The starting design is a nanobody set against a largely helical surface of a TrfB-related DNA-binding protein from Bacillales, possibly a single domain of it.

Target: MGAVAIDVNANERKLEVMFPMDTKEGVETFLEHYTYLKELMYFSGDYDALIMVIDFEDAFDNCGLTVAERLIIQKVFIEDMKRVDIAKELGVTKQTVQNWSNRSIEKIAKYYKEVEESE

Starting nanobody: QVQLVESGGGLVQAGGSLRLSCAASGSTSSFYFMGWYRQAPGKQREVVATSFSEDLINYADSVKGRFTISRDNDKNTVDLQMNNLKPEDTADYYCRAMTESGRLSFSDYWGQGTQVTVSS

The two are predicted to dock like this:
Amino acid sequence: MGAVAIDVNANERKLEVMFPMDTKEGVETFLEHYTYLKELMYFSGDYDALIMVIDFEDAFDNCGLTVAERLIIQKVFIEDMKRVDIAKELGVTKQTVQNWSNRSIEKIAKYYKEVEESE
Amino acid sequence: QVQLVESGGGLVQAGGSLRLSCAASGSTSSFYFMGWYRQAPGKQREVVATSFSEDLINYADSVKGRFTISRDNDKNTVDLQMNNLKPEDTADYYCRAMTESGRLSFSDYWGQGTQVTVSS
């Protein structure tokens, strides 16, 4: 609820513009809305949301994330946990959680940038 | 169905040693996270030692140098060697394991616990 609200029903077809996935900020914003976008595609059959989710899931699977990086994405963005609470639960430092989060977002953004450059 | 079974708890005098073992059954998948937690009466559960994959091991400050976590990925087991035990180590000890159950989804398993009592 702290993220900027995205109106995916606006009269603009701009999901890809709203989430510039070749940047860290774009990836982070997309992850904050990932669950909502999946619900939108299931509930309304929104093809733009479907394509974006499928593209993201391919990137997630293929950008070289470690298991720790995948776990941190789940805890931060799906479980909506604070980094300090994740650190306490897993027995690691808050800085370690932040490093895993940053590296995961960077790897995803790099994957999208490399796909763009190979066109 | 995945089940975690702890063993090796018991009563020991201060300064003694115990080895806890935890075995995961019902799955052939790799567990990328395995760890030991403990809960003393009236206190919240706390981390003791964790192992991410094979290479990243962490210990609570209160047990560093005394406890050693080790794992056997072929048998899906994780052990905790506890040396130089102190009365404040008295607690129920729980094994935890996580595996990936899907994209952005981890399955989280806990054992039922094994009691460790350290007498002075």

Numbering is sequential along each chain, not by antibody convention. The binder's CDR3 lies across the target's helices, with Leu104 and Phe106 among mostly hydrophobic side chains and Arg96, Glu100 and Arg103 forming salt bridges. CDR1 touches the target's Val67 and Leu90, while CDR2 and the framework meet its Glu89 to Val92 stretch and Trp100. All structures and outcomes here are computed, and none is an experimental measurement.

## Candidate 1

Q: What follows from asparagine in place of Phe33 in CDR1 and alanine in place of Arg96 in CDR3?

A: Predicted affinity hardly moves, so the starting design remains the current lead. Position 33 nearly lets go of the target's Leu90. Position 96 loses a salt bridge to the target's Glu89 but also escapes its like-charged Lys75. That relief, and new contact between binder Tyr32 and target Leu71, may offset the losses.

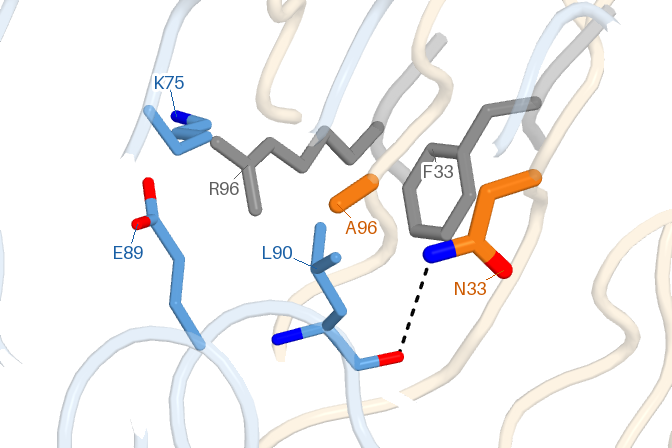
Alanine in place of Arg96 and asparagine in place of Phe33 near the target's Lys75, Glu89 and Leu90, with old side chains gray, new ones orange and target residues blue. In every panel, a dashed line is a polar contact in that particular model; the text follows the consensus of the predictions, so the two can differ.

## Candidate 2

Q: How does glutamine in place of Glu100, in CDR3, fare?

A: It scores below the current lead and is dropped. Glutamate forms a salt bridge with the target's Arg70, which the similarly sized but neutral glutamine only grazes. The charge appears to matter.

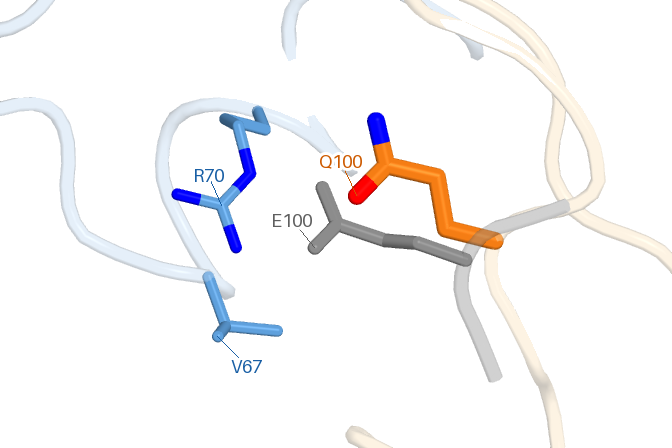
Glutamine in place of Glu100, with the target's Val67 and Arg70.

## Candidate 3

Q: What about asparagine in place of Leu56 in CDR2, with threonine in place of Arg103 in CDR3?

A: Predicted affinity increases, and this becomes the current lead. Asn56 keeps leucine's contact with the target's Trp100. Thr103 still rests against the target's Glu57 and Phe60, though the salt bridges to Glu57 and Asp61 disappear. Binder Leu104 now reaches target Phe56, and binder Asp108 is no longer near the like-charged target Glu89. A smaller residue may let CDR3 settle better, but neither swap is isolated.

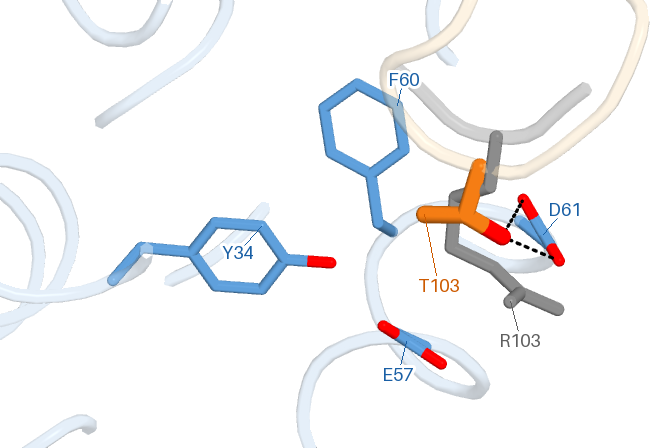
Threonine in place of Arg103, with the target's Tyr34, Glu57, Phe60 and Asp61.

## Candidate 4

Q: What happens with isoleucine in place of Asn58 in CDR2 and tryptophan in place of Leu104 in CDR3?

A: The candidate is far less likely to bind, by the model, and is discarded. Asn58 touches the target's Val92 in the current lead, and Leu104 nestles among its Tyr34, Phe56, Phe60, Ile73, Gln74 and Ile78. The candidate cannot be placed reliably, leaving no new contacts to read. Tryptophan may overfill the pocket, though Ile58 could share the blame.

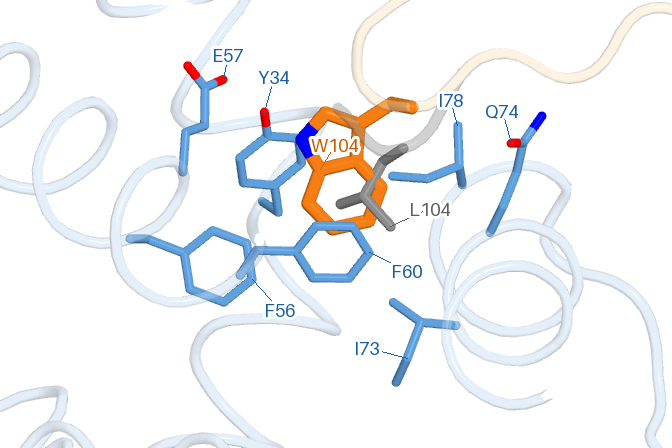
Tryptophan in place of Leu104, with the target's Tyr34, Phe56, Phe60, Ile73, Gln74 and Ile78.

## Candidate 5

Q: How does CDR3 take aspartate in place of Ser105 and serine in place of Phe106?

A: It scores level with the current lead, which stays. Position 105 only brushes the target's Gln74 either way. Position 106 trades packing against the target's Arg70, Leu71 and Gln74 for a hydrogen bond to Gln74, while binder Tyr32 picks up Leu71. These gains may compensate for the ring.

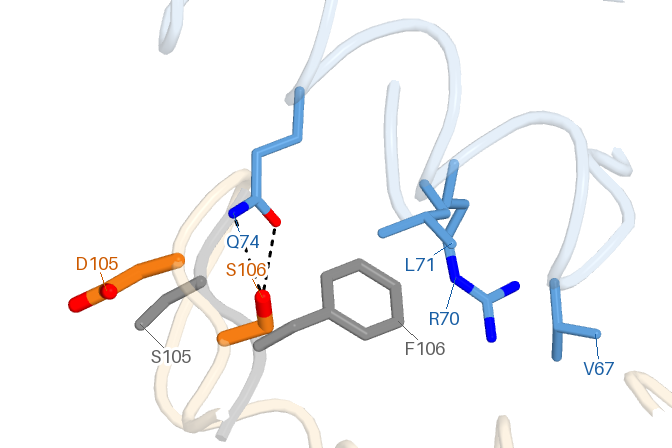
Serine in place of Phe106 and aspartate in place of Ser105, with the target's Val67, Arg70, Leu71 and Gln74.

## Candidate 6

Q: What does proline in place of Leu104 do in CDR3?

A: The swap is computed to be unfavorable and is not kept. Proline retains the target's Tyr34, Phe60 and Ile78 but misses Phe56, Ile73 and Gln74. Its compact ring probably underfills the pocket and may also constrain the loop.

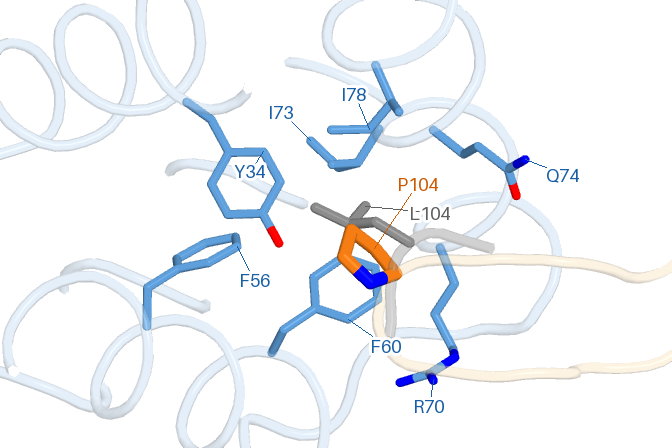
Proline in place of Leu104, with the target's Tyr34, Phe56, Phe60, Ile73, Gln74 and Ile78.

## Candidate 7

Q: What is the effect of isoleucine in place of Thr50, in CDR2?

A: Predicted affinity decreases, so threonine stays. It hydrogen-bonds to the backbone of the target's Leu90, whereas isoleucine, also branched but lacking a hydroxyl, makes only glancing contact. Binder Asn56 also leaves target Trp100. The hydroxyl likely helps position CDR2.

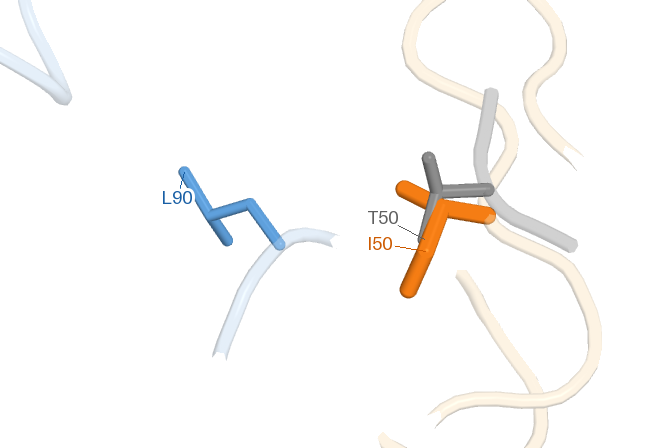
Isoleucine in place of Thr50, with the target's Leu90.

## Candidate 8

Q: How does tyrosine in place of Phe52, in CDR2, compare?

A: This candidate is predicted to bind more weakly and is set aside. Tyrosine gains a hydrogen bond to the target's Leu90 backbone and keeps Leu90 and Trp100, but gives up Val67, Ala68 and Leu71. Binder Asp108 also approaches target Glu89 again. The new bond apparently does not repay the lost hydrophobic packing.

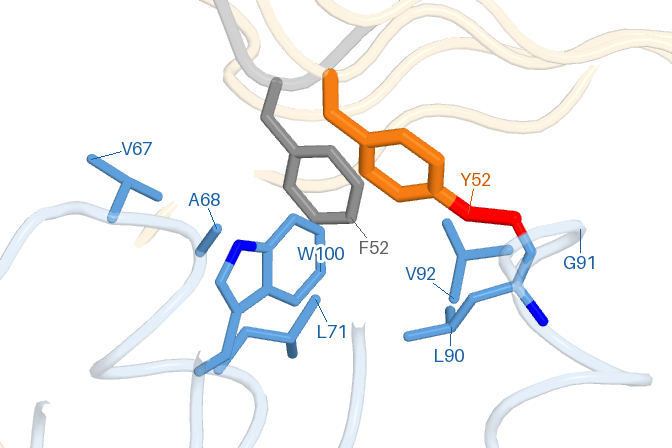
Tyrosine in place of Phe52, with the target's Val67, Ala68, Leu71, Leu90 and Trp100.

## Candidate 9

Q: What comes of tryptophan in place of Tyr32 and valine in place of Phe33, both in CDR1?

A: The pair scores above the current lead and replaces it. Trp32 has no lasting contact, and binder Phe31 takes over Tyr32's partner, target Val67. Position 33 shifts from the target's Leu90 to Leu71, which binder Phe52 releases. The hydrophobic surfaces may fit better this way, though the credit cannot be divided.

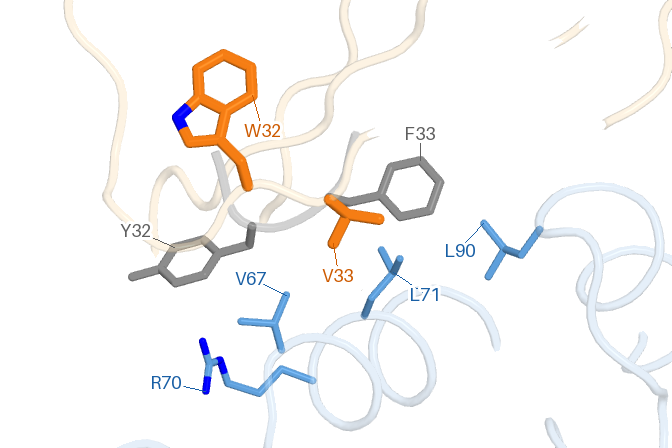
Valine in place of Phe33 and tryptophan in place of Tyr32, with the target's Val67, Leu71 and Leu90.

## Candidate 10

Q: What if CDR3 carries arginine in place of Thr103 and asparagine in place of Ser105?

A: Predicted affinity decreases, and neither swap is kept. Arginine restores salt bridges to the target's Glu57 and Asp61, and Asn105 makes a backbone hydrogen bond with its Gln74. However, binder Leu104 loses target Phe56, and binder Trp32 replaces Phe31 at target Val67. Together with candidate 3, this suggests arginine hinders Leu104's seating, although both candidates include a second swap.

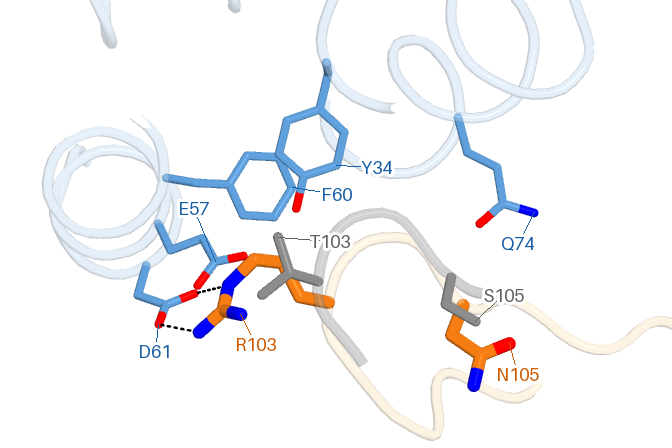
Arginine in place of Thr103 and asparagine in place of Ser105, with the target's Glu57, Phe60, Asp61 and Gln74.

## Candidate 11

Q: What results from valine in place of Thr99, in CDR3?

A: The swap is computed to be favorable and joins the current lead. Neither residue consistently touches the target, but binder Met98 now packs against target Leu90, and binder Thr103 hydrogen-bonds to target Asp61. The benefit is probably indirect, through the loop's shape.

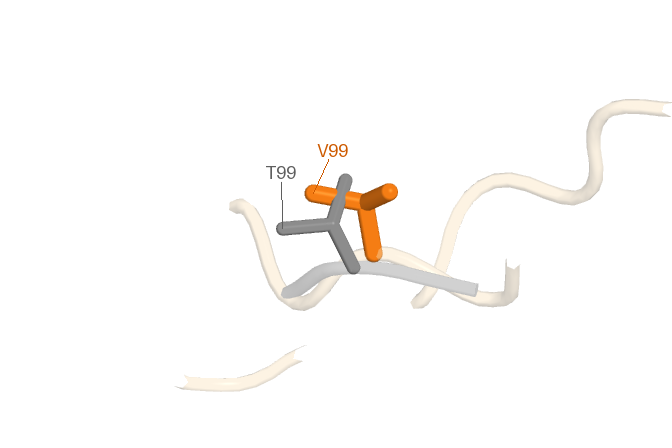
Valine in place of Thr99, with no target residue near enough to draw.

## Candidate 12

Q: How do tryptophan in place of Thr103 and lysine in place of Leu104 fare in CDR3?

A: They score below the current lead and are dropped. Trp103 loses the bond to the target's Asp61 but spreads into much of Leu104's pocket, hydrogen-bonding to the target's Tyr34. Lys104 keeps none of leucine's packing and, despite a backbone hydrogen bond with the target's Gln74, sits near its positive Lys38. Repulsion and leucine's absence plausibly outweigh tryptophan's gains.

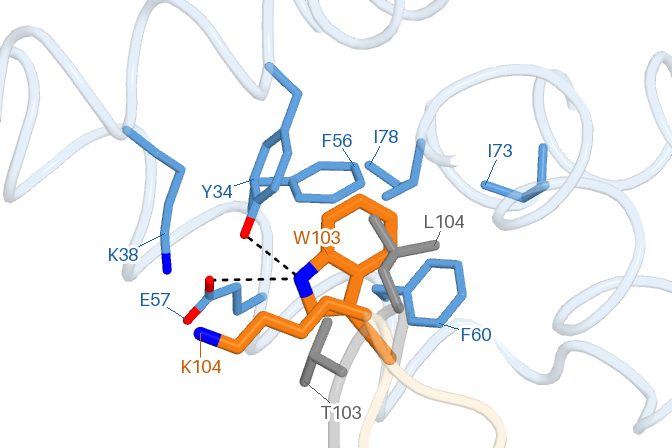
Tryptophan in place of Thr103 and lysine in place of Leu104, with the target's Tyr34, Lys38, Phe56, Phe60, Ile73 and Ile78.

## Candidate 13

Q: What about methionine in place of Val33 in CDR1 and isoleucine in place of Thr103 in CDR3?

A: Predicted affinity decreases sharply, and the current lead stands. Met33 leaves the target's Leu71 and skims Leu90, while Ile103 keeps its Glu57 and Phe60 but cannot hydrogen-bond to Asp61. Binder Trp32 moves onto target Val67, Ala68 and Leu71, as binder Phe52 loses target Ala68 and Trp100 and binder Val47 loses target Leu90. This wider rearrangement may explain the drop, and either swap could drive it.

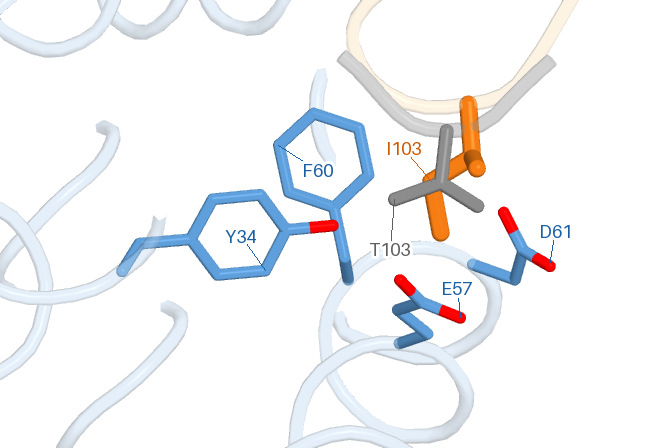
Isoleucine in place of Thr103, with the target's Glu57, Phe60 and Asp61.

## Candidate 14

Q: What happens with proline in place of Phe31 in CDR1 and threonine in place of Phe52 in CDR2?

A: The candidate scores far below the current lead and is discarded. Pro31 abandons the target's Val67. Phe52 packs against the target's Ala68, Leu90, Val92 and Trp100, while threonine merely grazes Trp100. A new hydrogen bond from binder Glu54 to target Thr66 seems poor compensation for losing both rings.

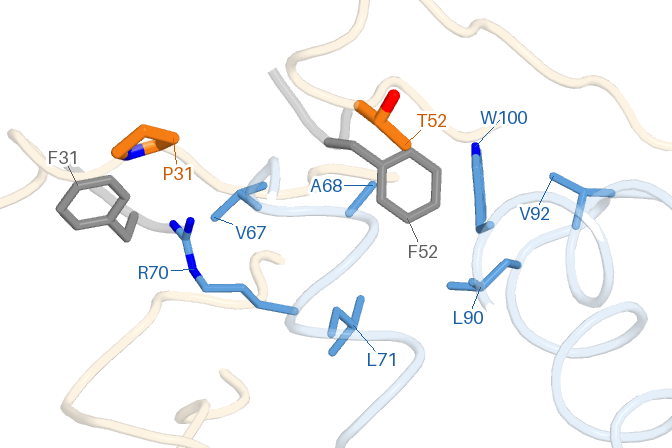
Threonine in place of Phe52 and proline in place of Phe31, with the target's Val67, Ala68, Leu90, Val92 and Trp100.

## Candidate 15

Q: What does arginine in place of Ser30 do in CDR1?

A: Predicted affinity is essentially unchanged, so serine stays. Neither residue engages the target steadily. The hydrogen bond between binder Thr103 and target Asp61 disappears, suggesting that it is dispensable.

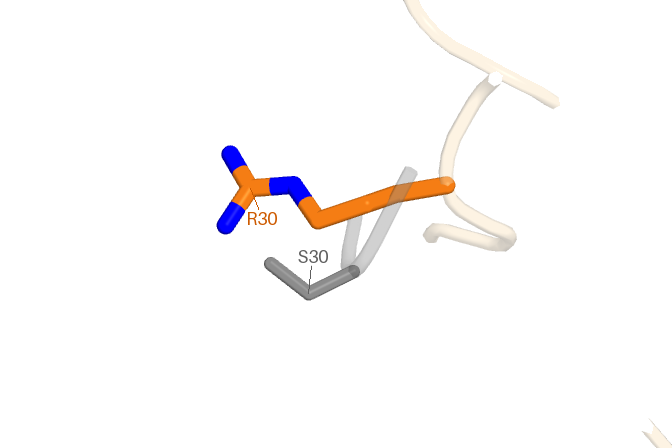
Arginine in place of Ser30, with no target residue near enough to draw.

## Candidate 16

Q: How do phenylalanine in place of Ser29 in CDR1 and aspartate in place of Ser107 in CDR3 compare?

A: The candidate is predicted to bind more tightly and becomes the current lead. Neither position holds a target contact before or after, and binder Ser105 and Phe106 lose backbone hydrogen bonds with target Gln74. The contacts do not explain the gain.

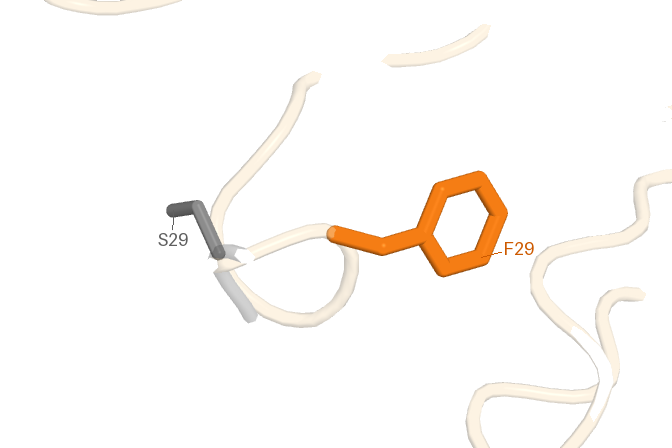
Phenylalanine in place of Ser29, with the old binder laid onto the new pose and no target residue near enough to draw.

## The resulting design

Candidate 16 is the best overall, scoring far above the start with a confidently modelled interface. It carries the swaps to Phe29, Trp32, Val33, Asn56, Val99, Thr103 and Asp107.

Final nanobody: QVQLVESGGGLVQAGGSLRLSCAASGSTFSFWVMGWYRQAPGKQREVVATSFSEDNINYADSVKGRFTISRDNDKNTVDLQMNNLKPEDTADYYCRAMVESGTLSFDDYWGQGTQVTVSS

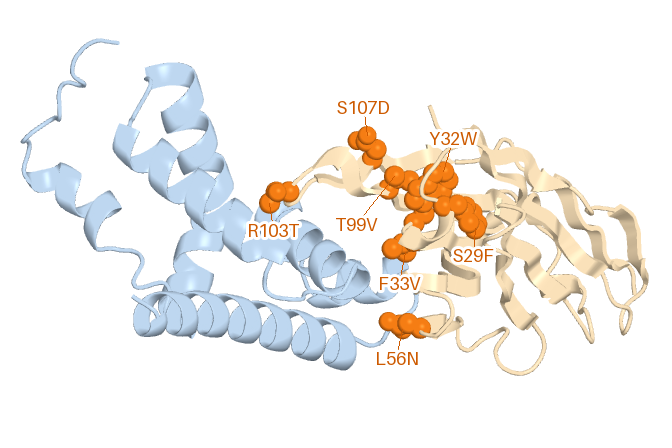
The whole final complex, with the target pale blue, the binder pale orange and side chains that differ from the start as orange spheres.

## What this target wants

The predictions favor two hydrophobic anchors on the binder: leucine at 104, in the pocket around the target's Phe56, Phe60 and Ile78, and phenylalanine at 52, against its Leu90 and Trp100. Binder Val33, Met98 and Phe106 add packing around target Leu71, though the ring at 106 appears replaceable.

Among the binder's polar residues, they favor a hydroxyl at 50 for the target's Leu90 backbone and a negative charge at 100 for its Arg70. Small, polar threonine at 103 and valine at 99 appear to suit CDR3.

The predictions disfavor proline at 104 and tyrosine at 52. Evidence from paired swaps also cautions against tryptophan or lysine at 104, threonine at 52, and arginine or large hydrophobic residues at 103. Above all, they disfavor buying hydrogen bonds or salt bridges at the expense of either anchor's packing.